User: The target is phosphohistidine phosphatase from Candidatus Marinarcus aquaticus.

Target sequence: MMLELFLIRHAKSSWKDLTLDDFERPLNKRGKYSALFMSEKLLKKAAIPDMILCSPAKRAKATSKPFCKTLKVSNIHFDPLIYEASMHDLYTMIKQISPSHKKVFLIGHNPELNALAYELVQHQENIPTCGIVHIQFHTQLWENVTQECAKKVNFYFPKQYNDFFDYF

Starting nanobody sequence: QVQLVESGGGLVQAGGSLRLSCAASGSSFPADRMGWYRQAPGKQRDFLAVISSDGEEEYADSVKGRFTISRDNAKNTAYLQMNSLKVEDTAVYYCAAVAFRHKSEAYWGQGTQVTVSS

Predicted structure:
């Protein structure tokens, strides 16, 4: 039995209004489209999570909405720790996931997502906005996940798809 | 008390190039984000580009491919290379900085005029 983790960086945010608190900064137009686009790509792969852990920042919440809608997922939790997490904070959070959840999305921020992907599966590439690193763990309990049982299944991002550019 | 000073504006012919600089003073630490905005007469301020302290760049669609943002963290300075300038790029260009990721404080320069003639 395997556990699966999808590390998802929030979509592109808007800098149109610099007076906003960072927590309140919304997605831009491209970001809204990218989130929908990537949610549809995950649907085609039948990548339906049991649970979504998401930063409560406005841009991350907005990123999660097309994932929830397209994949018909209602089990989403917003955890403030994700917004200001270190890589080690995220690693600890992952180890605390209930074993009843086998496929989990984590929607968060860089640089901590880059660091976690490197720590677990030696992923060296930058995770762009709305990029997704798919990791499998050969274990039954989240508390036992480590680099020793981890395998990178794939890395998805909007610009790798030719049909992403059909809309821009 | 961070102060931002823009330089490099002026008059340029359409199709030409300019390089704007924005030096931050009053802080010994690199700003979390530095960005460029512009305001034409009678228009709202438009976002152009932003760069994070780790070098991640974002651009408005209207300038993507023509404008390039960069920064020198040691000098706490941001640059905007503007190529293939058009008459509609005529505006006052403002530098902005946010010192810390989780703080809402933004600092603004006084602006530099860029005029593109046909």

Advisor: All structures and binding effects here are computed predictions, not experimental measurements.

User: What do E56D in CDR2 and F100R, R101S and H102R in CDR3 do?

Advisor: They give a better predicted binder, which becomes the template. In a shifted pose, position 56 trades a salt bridge with target R9 for bridges with target K12, R30 and K159. Binder R102 takes over R101's bridge to target E112 and hydrogen-bonds to the target backbone at Y83 and N110, while R101S removes a positive charge near target R59. Position 100 makes no steady contact either way. Improved charge pairing may explain the gain, but no single mutation can be credited.

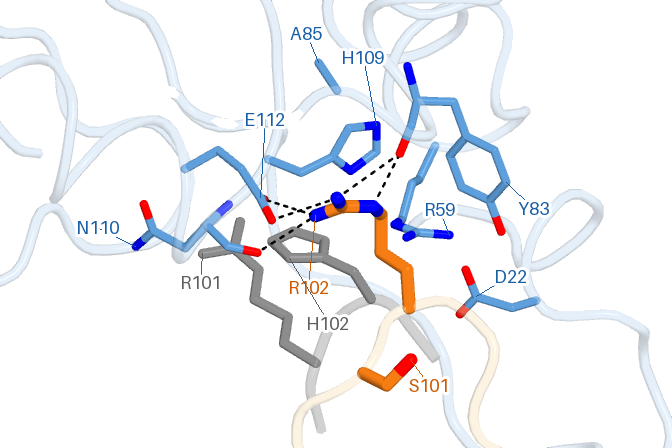
H102R and R101S, with the old binder overlaid on the new pose, show old side chains in gray, new ones in orange and target residues, including R59, Y83 and E112, in blue. These views use one predicted model apiece and draw its polar contacts as dashes; some don't hold up in repeat predictions, and the text doesn't count them.

User: How about R33Y in CDR1, with V98G and R102H in CDR3?

Advisor: This variant is less likely to bind, by the model, so the template stays. It has no reliable pose. Binder R33 and V98 both lie against target W15 in the template, so disturbed packing could contribute, as could losing the arginine that pairs with target E112.

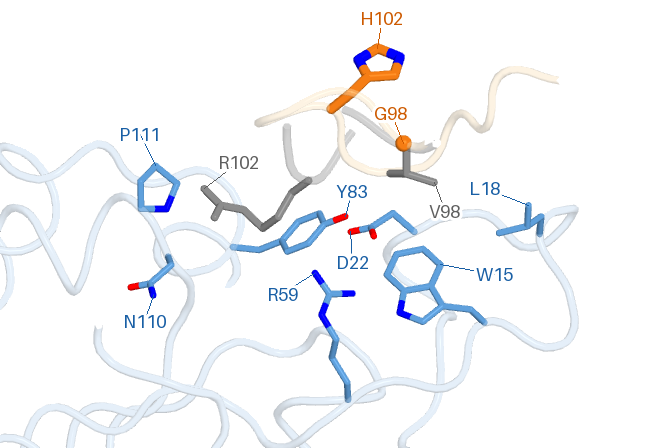
R102H and V98G are overlaid on the template's pose, near target W15, L18 and Y83.

User: And K103N in CDR3?

Advisor: Predicted binding is about the same, and the mutation is not kept. The lysine's salt bridge with target E84 gives way to a backbone hydrogen bond with target D21. As the pose shifts, binder F47 gains packing on target W15 and binder D56 loses target R30, so the changes may cancel.

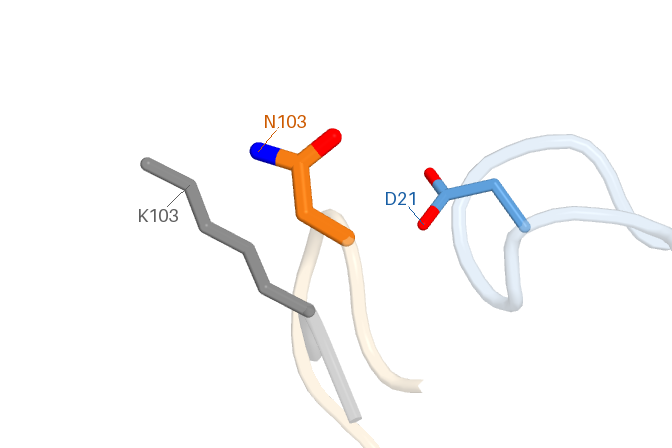
K103N appears beside target D21, with the old binder overlaid on the new pose.

User: What about E58N in CDR2, with R102K and K103M?

Advisor: The combination is predicted to bind far more weakly and is dropped. The model cannot place it with confidence. It alters the side chains that hold target N28, E112 and E84. Lysine keeps the charge at 102, but may not reproduce arginine's spread of hydrogen bonds.

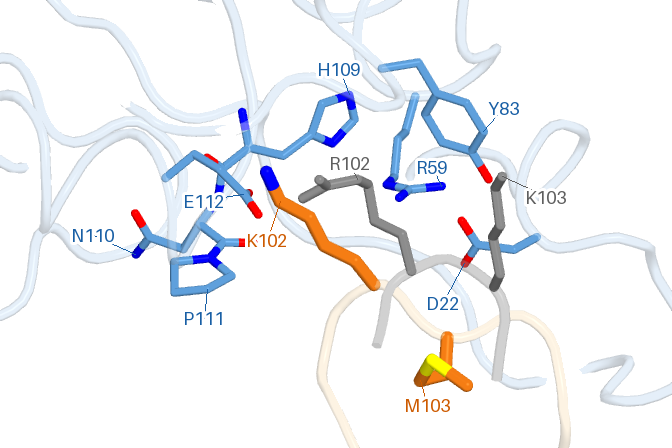
R102K and K103M are overlaid on the template's pose, near target Y83, N110 and E112.

User: What does D56N do alone?

Advisor: It is predicted to destabilize the complex, so D56 stays. The new pose is uncertain, but asparagine is close to aspartate in size and lacks its charge, suggesting that target K12, R30 and K159 favor an acid here.

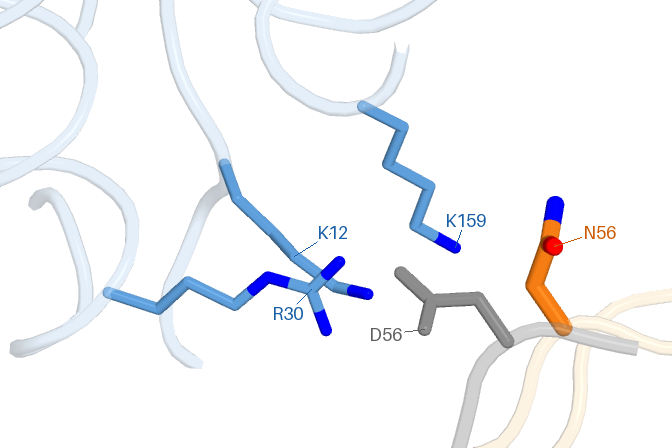
D56N is shown with target K12, R30 and K159.

User: And E58K?

Advisor: That is a much poorer predicted binder, and E58 remains. The glutamate packs against and hydrogen-bonds to target N28, whereas the variant has no dependable pose. Lysine cannot accept a hydrogen bond, and its charge may suit this basic region badly.

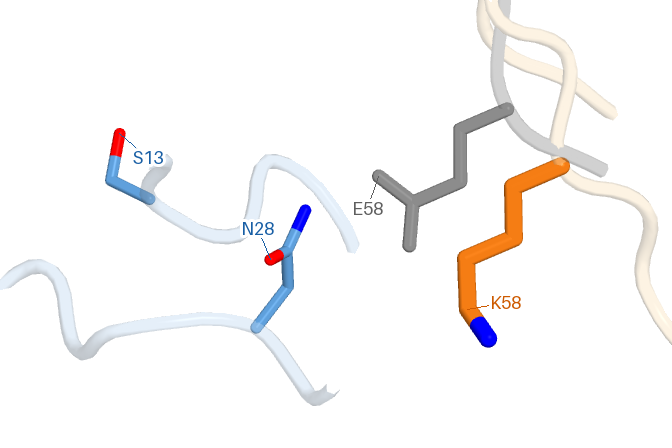
E58K is shown with target S13 and N28.

User: What happens with A31F and R33A in CDR1, plus A106V in CDR3?

Advisor: The design is predicted to bind far more tightly and becomes the template. Binder A33 still packs against target W15, without holding a positive charge near target R9 as the arginine does. Position 31 makes no steady contact either way, and binder V106 only grazes target L18, where alanine packs. Elsewhere, binder D32 gains target W15, while binder K103 loses target E84. Relief of repulsion is plausible, though this round does not isolate it.

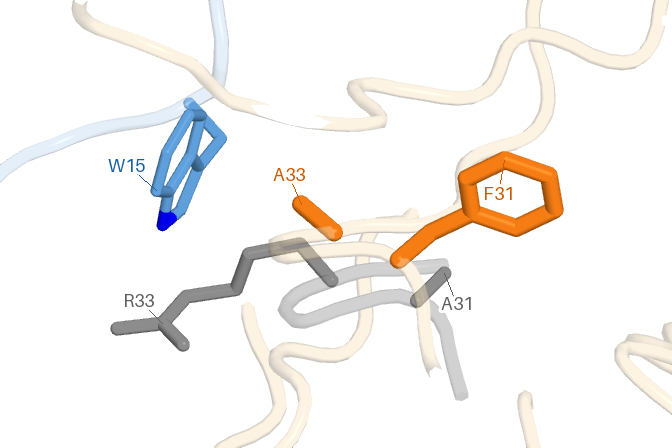
R33A and A31F are shown with target W15.

User: How does S101P fare?

Advisor: By the model, it is less likely to bind, so serine stays. In the current template, S101 rests on target W15 and hydrogen-bonds to target D22. Proline keeps the packing but has no hydrogen bond donor, which probably accounts for the loss.

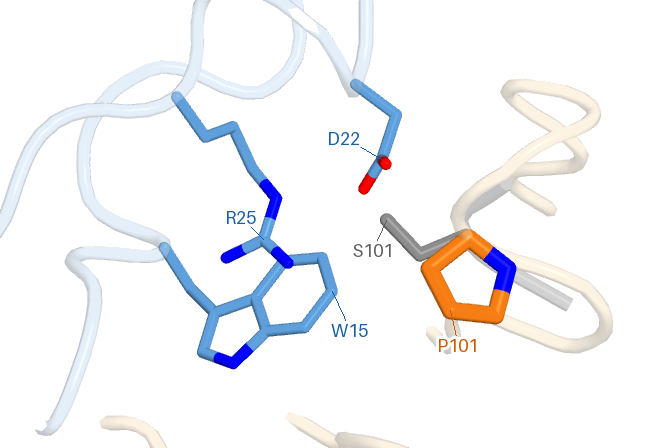
S101P is shown with target W15, D22 and R25.

User: What about D32F in CDR1?

Advisor: It is predicted to bind more weakly and is set aside. The aspartate packs against target W15, but phenylalanine finds no steady partner. The pose shifts, and binder E58 exchanges hydrogen bonds with target S14 and W15 for bonding with target N28. A nearby tryptophan does not guarantee aromatic stacking.

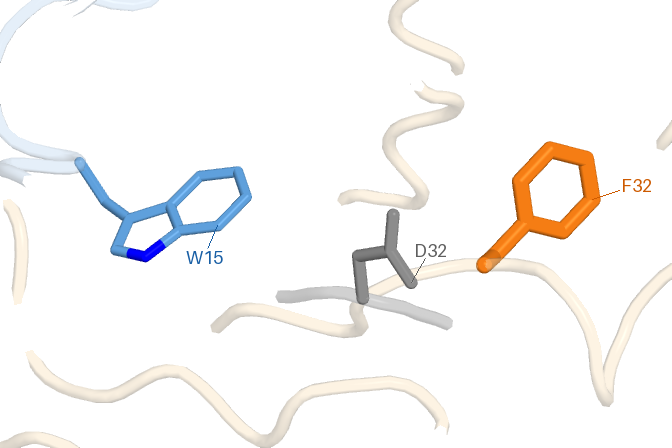
D32F is shown with target W15.

User: And D32Q, D54Q and S101R, across all three loops?

Advisor: They are predicted to destabilize the complex greatly, and none is kept. Binder Q32 retains target W15, but D54Q in CDR2 reduces a salt bridge with target R9 to a glancing touch. Binder R101 reaches the backbone of target N110, yet loses target D22 and sits near the positive target R59. Both charge changes look unfavorable.

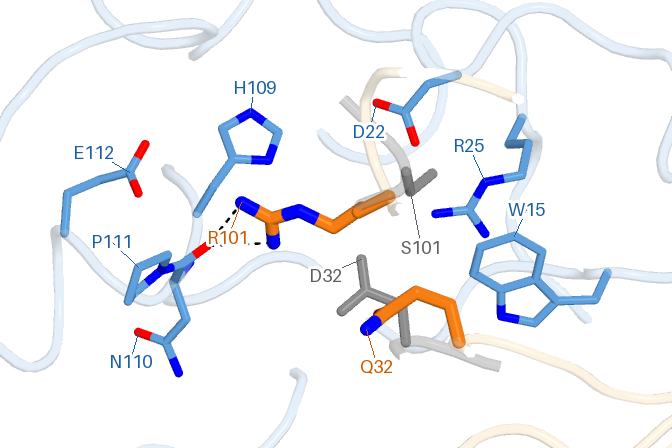
S101R and D32Q are shown with target residues including W15, D22 and N110.

User: What comes of D32M with V50A, S52P and D56Y in CDR2?

Advisor: The result is a far poorer predicted binder, leaving the template unchanged. In a shifted pose, binder M32 loses target W15, while binder A50 keeps it. Position 52 goes from brushing target W15 to brushing target R9. Binder Y56 packs against target K12 and P128 and hydrogen-bonds to target K159, but these contacts may not make up for the lost salt bridge to K12.

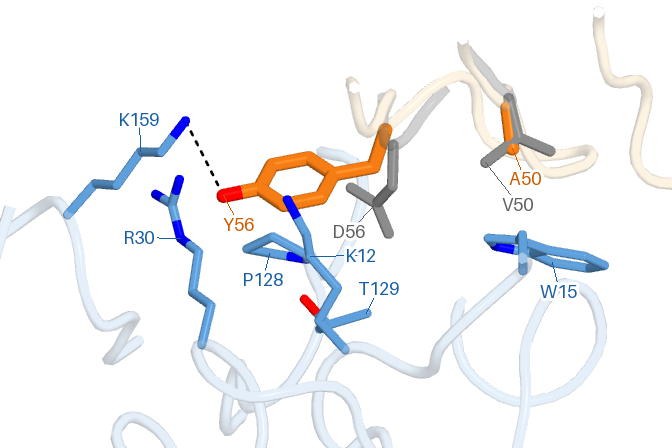
D56Y and V50A appear near target K12, W15, P128 and K159, with the old binder overlaid on the new pose.

User: What does R102L do?

Advisor: Leucine is predicted to bind more weakly, so arginine stays. R102 packs against target D22, Y83 and H109, bonds to the target backbone and pairs with target E112. Leucine holds none of these, and binder S101 loses contacts as the pose moves. The arginine's network apparently outweighs its closeness to target R59.

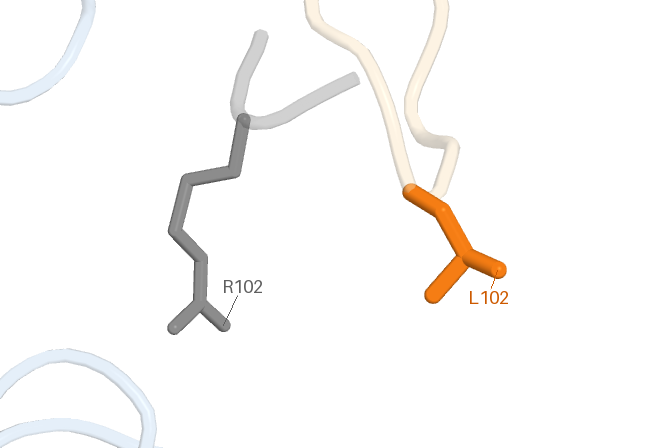
R102L appears with the old binder overlaid on the new pose and no target residue close enough to draw.

User: And S53L in CDR2?

Advisor: It is about as likely to bind, by the model, and is not adopted. Neither side chain makes steady contact with the target, which may explain the tolerance.

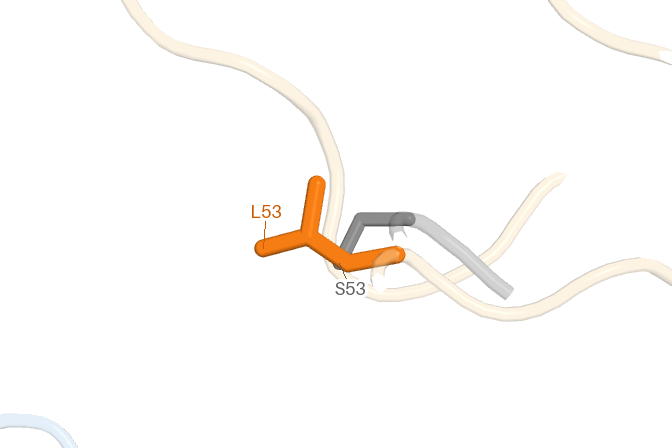
S53L is shown with no target residue close enough to draw.

User: How about S101P, K103N and E105Q, all in CDR3?

Advisor: This set is predicted to destabilize the complex and is discarded. Positions 103 and 105 have no steady contacts before or after. Proline again loses the hydrogen bond to target D22, consistent with its effect alone, even though framework Y37 gains a bond to the backbone of target L18.

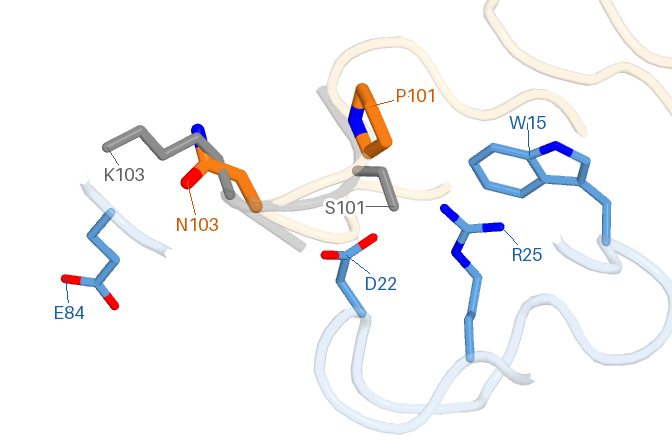
S101P and K103N are shown with target W15, D22, R25 and E84.

User: What about S52D in CDR2?

Advisor: It is predicted to stabilize the complex greatly and joins the template. A serine that only skims target W15 becomes an aspartate forming a salt bridge with target K12. Binder D54 also gains a bridge to that lysine, a hydrogen bond to target N126 and packing on target P128. Binder E58 loses contacts with target S14, W15 and K16, but surrounding the lysine with acids seems to more than compensate.

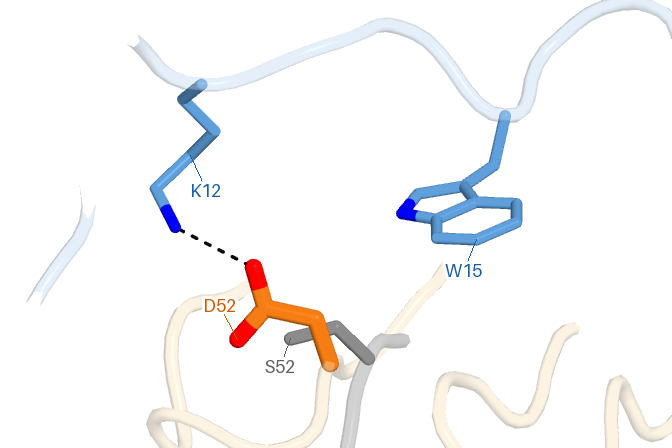
S52D is shown with target K12 and W15.

User: What do D32Q, S53N and S101Y do together?

Advisor: They make the design far less likely to bind, by the model, and are not kept. Binder Q32 retains target W15, and position 53 loses only a faint touch on target R9. Binder Y101 packs against target P111, giving up serine's contact with target W15 and its hydrogen bonds to target D22 and R25. Binder D54 also loses target P128 and T129. Tyrosine may be too large for the serine's site.

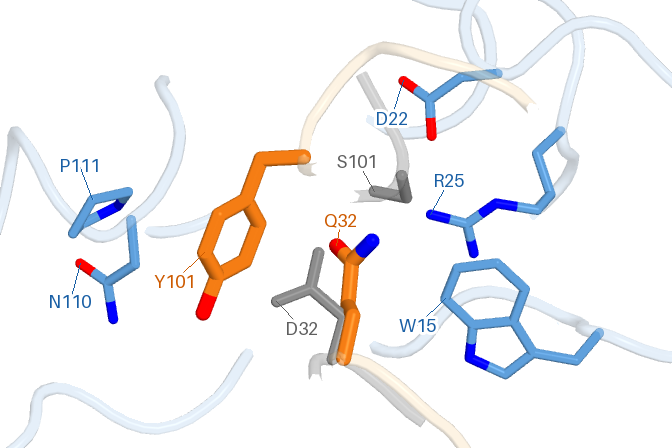
S101Y and D32Q are shown with target residues including W15, D22, R25 and P111.

User: And D52L, D54N and E105R?

Advisor: This variant is predicted to bind much more weakly, so the template holds. Binder L52 packs against target W15 instead of pairing with target K12. Binder N54 keeps none of the aspartate's contacts, and position 105 still has no partner. Binder D56 also loses its bridges to target R30 and K159. Dismantling the acidic cluster is the likely cause.

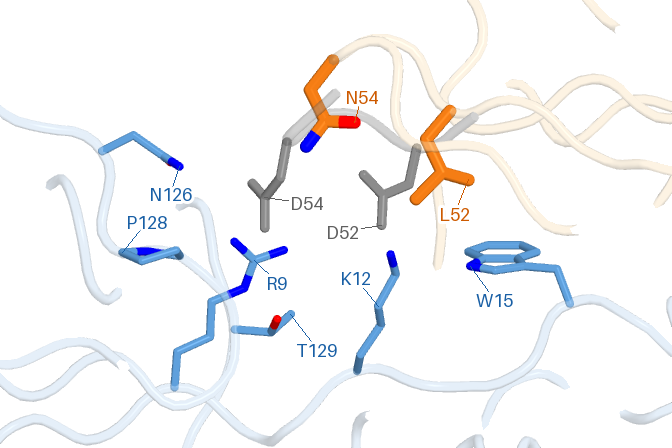
D54N and D52L are shown with target residues including R9, K12, W15 and N126.

User: How do S101K, K103N and V106I fare?

Advisor: They yield a much poorer predicted binder and are dropped. Binder K101 loses serine's hold on target W15, D22 and R25, and binder D54 again loses target P128 and T129. Position 103 still grazes target E84, and isoleucine packs against target L18 as valine does in this template. That points toward position 101, without isolating it.

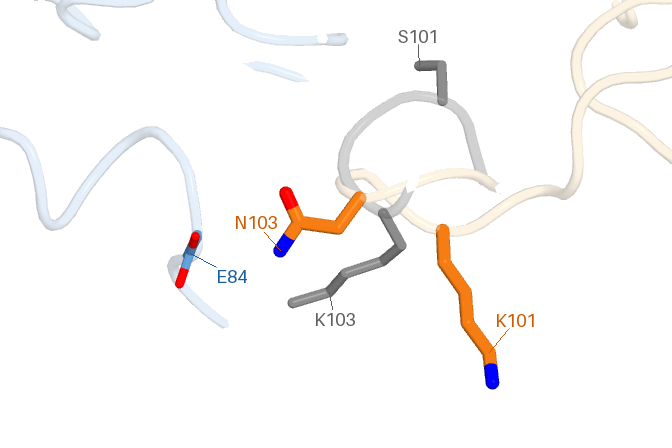
S101K and K103N appear with target E84, with the old binder overlaid on the new pose.

User: Which design is best overall?

Advisor: The template from the S52D round is best, and is a far better predicted binder than the start. It carries A31F, R33A, S52D, E56D, F100R, R101S, H102R and A106V.

Final sequence: QVQLVESGGGLVQAGGSLRLSCAASGSSFPFDAMGWYRQAPGKQRDFLAVIDSDGDEEYADSVKGRFTISRDNAKNTAYLQMNSLKVEDTAVYYCAAVARSRKSEVYWGQGTQVTVSS

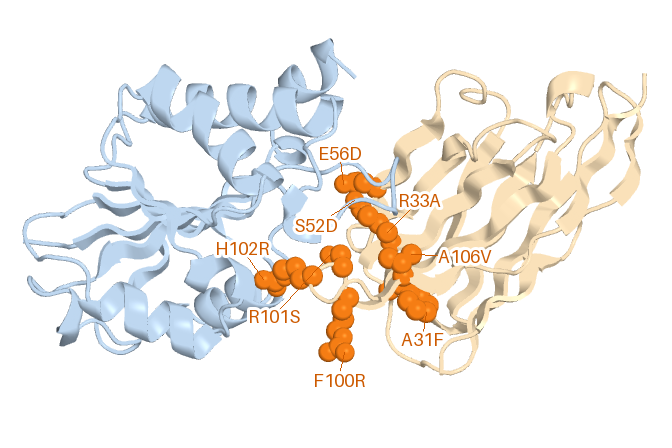
The whole final complex shows the target in pale blue and the binder in pale orange, with side chains that differ from the start as orange spheres.

User: What does this target want from a binder?

Advisor: The predictions favor an acidic CDR2, with D52, D54 and D56 facing the target's basic patch of R9, K12, R30 and K159, and binder E58 hydrogen-bonding to target N28. In CDR3, they favor a small polar serine at 101 for target D22 and R25, and arginine at 102 for target Y83, N110 and E112. Packing completes the modelled interface: binder D32, A33, V50 and V98 meet target W15, while binder Y37, V98, V106 and W108 meet target L18.

They argue against neutralizing or reversing the CDR2 acids, and against phenylalanine at 32, proline at 101 or leucine at 102. Large side chains at 101 and arginine at 33 also look unfavorable, though that evidence comes only from combined mutations.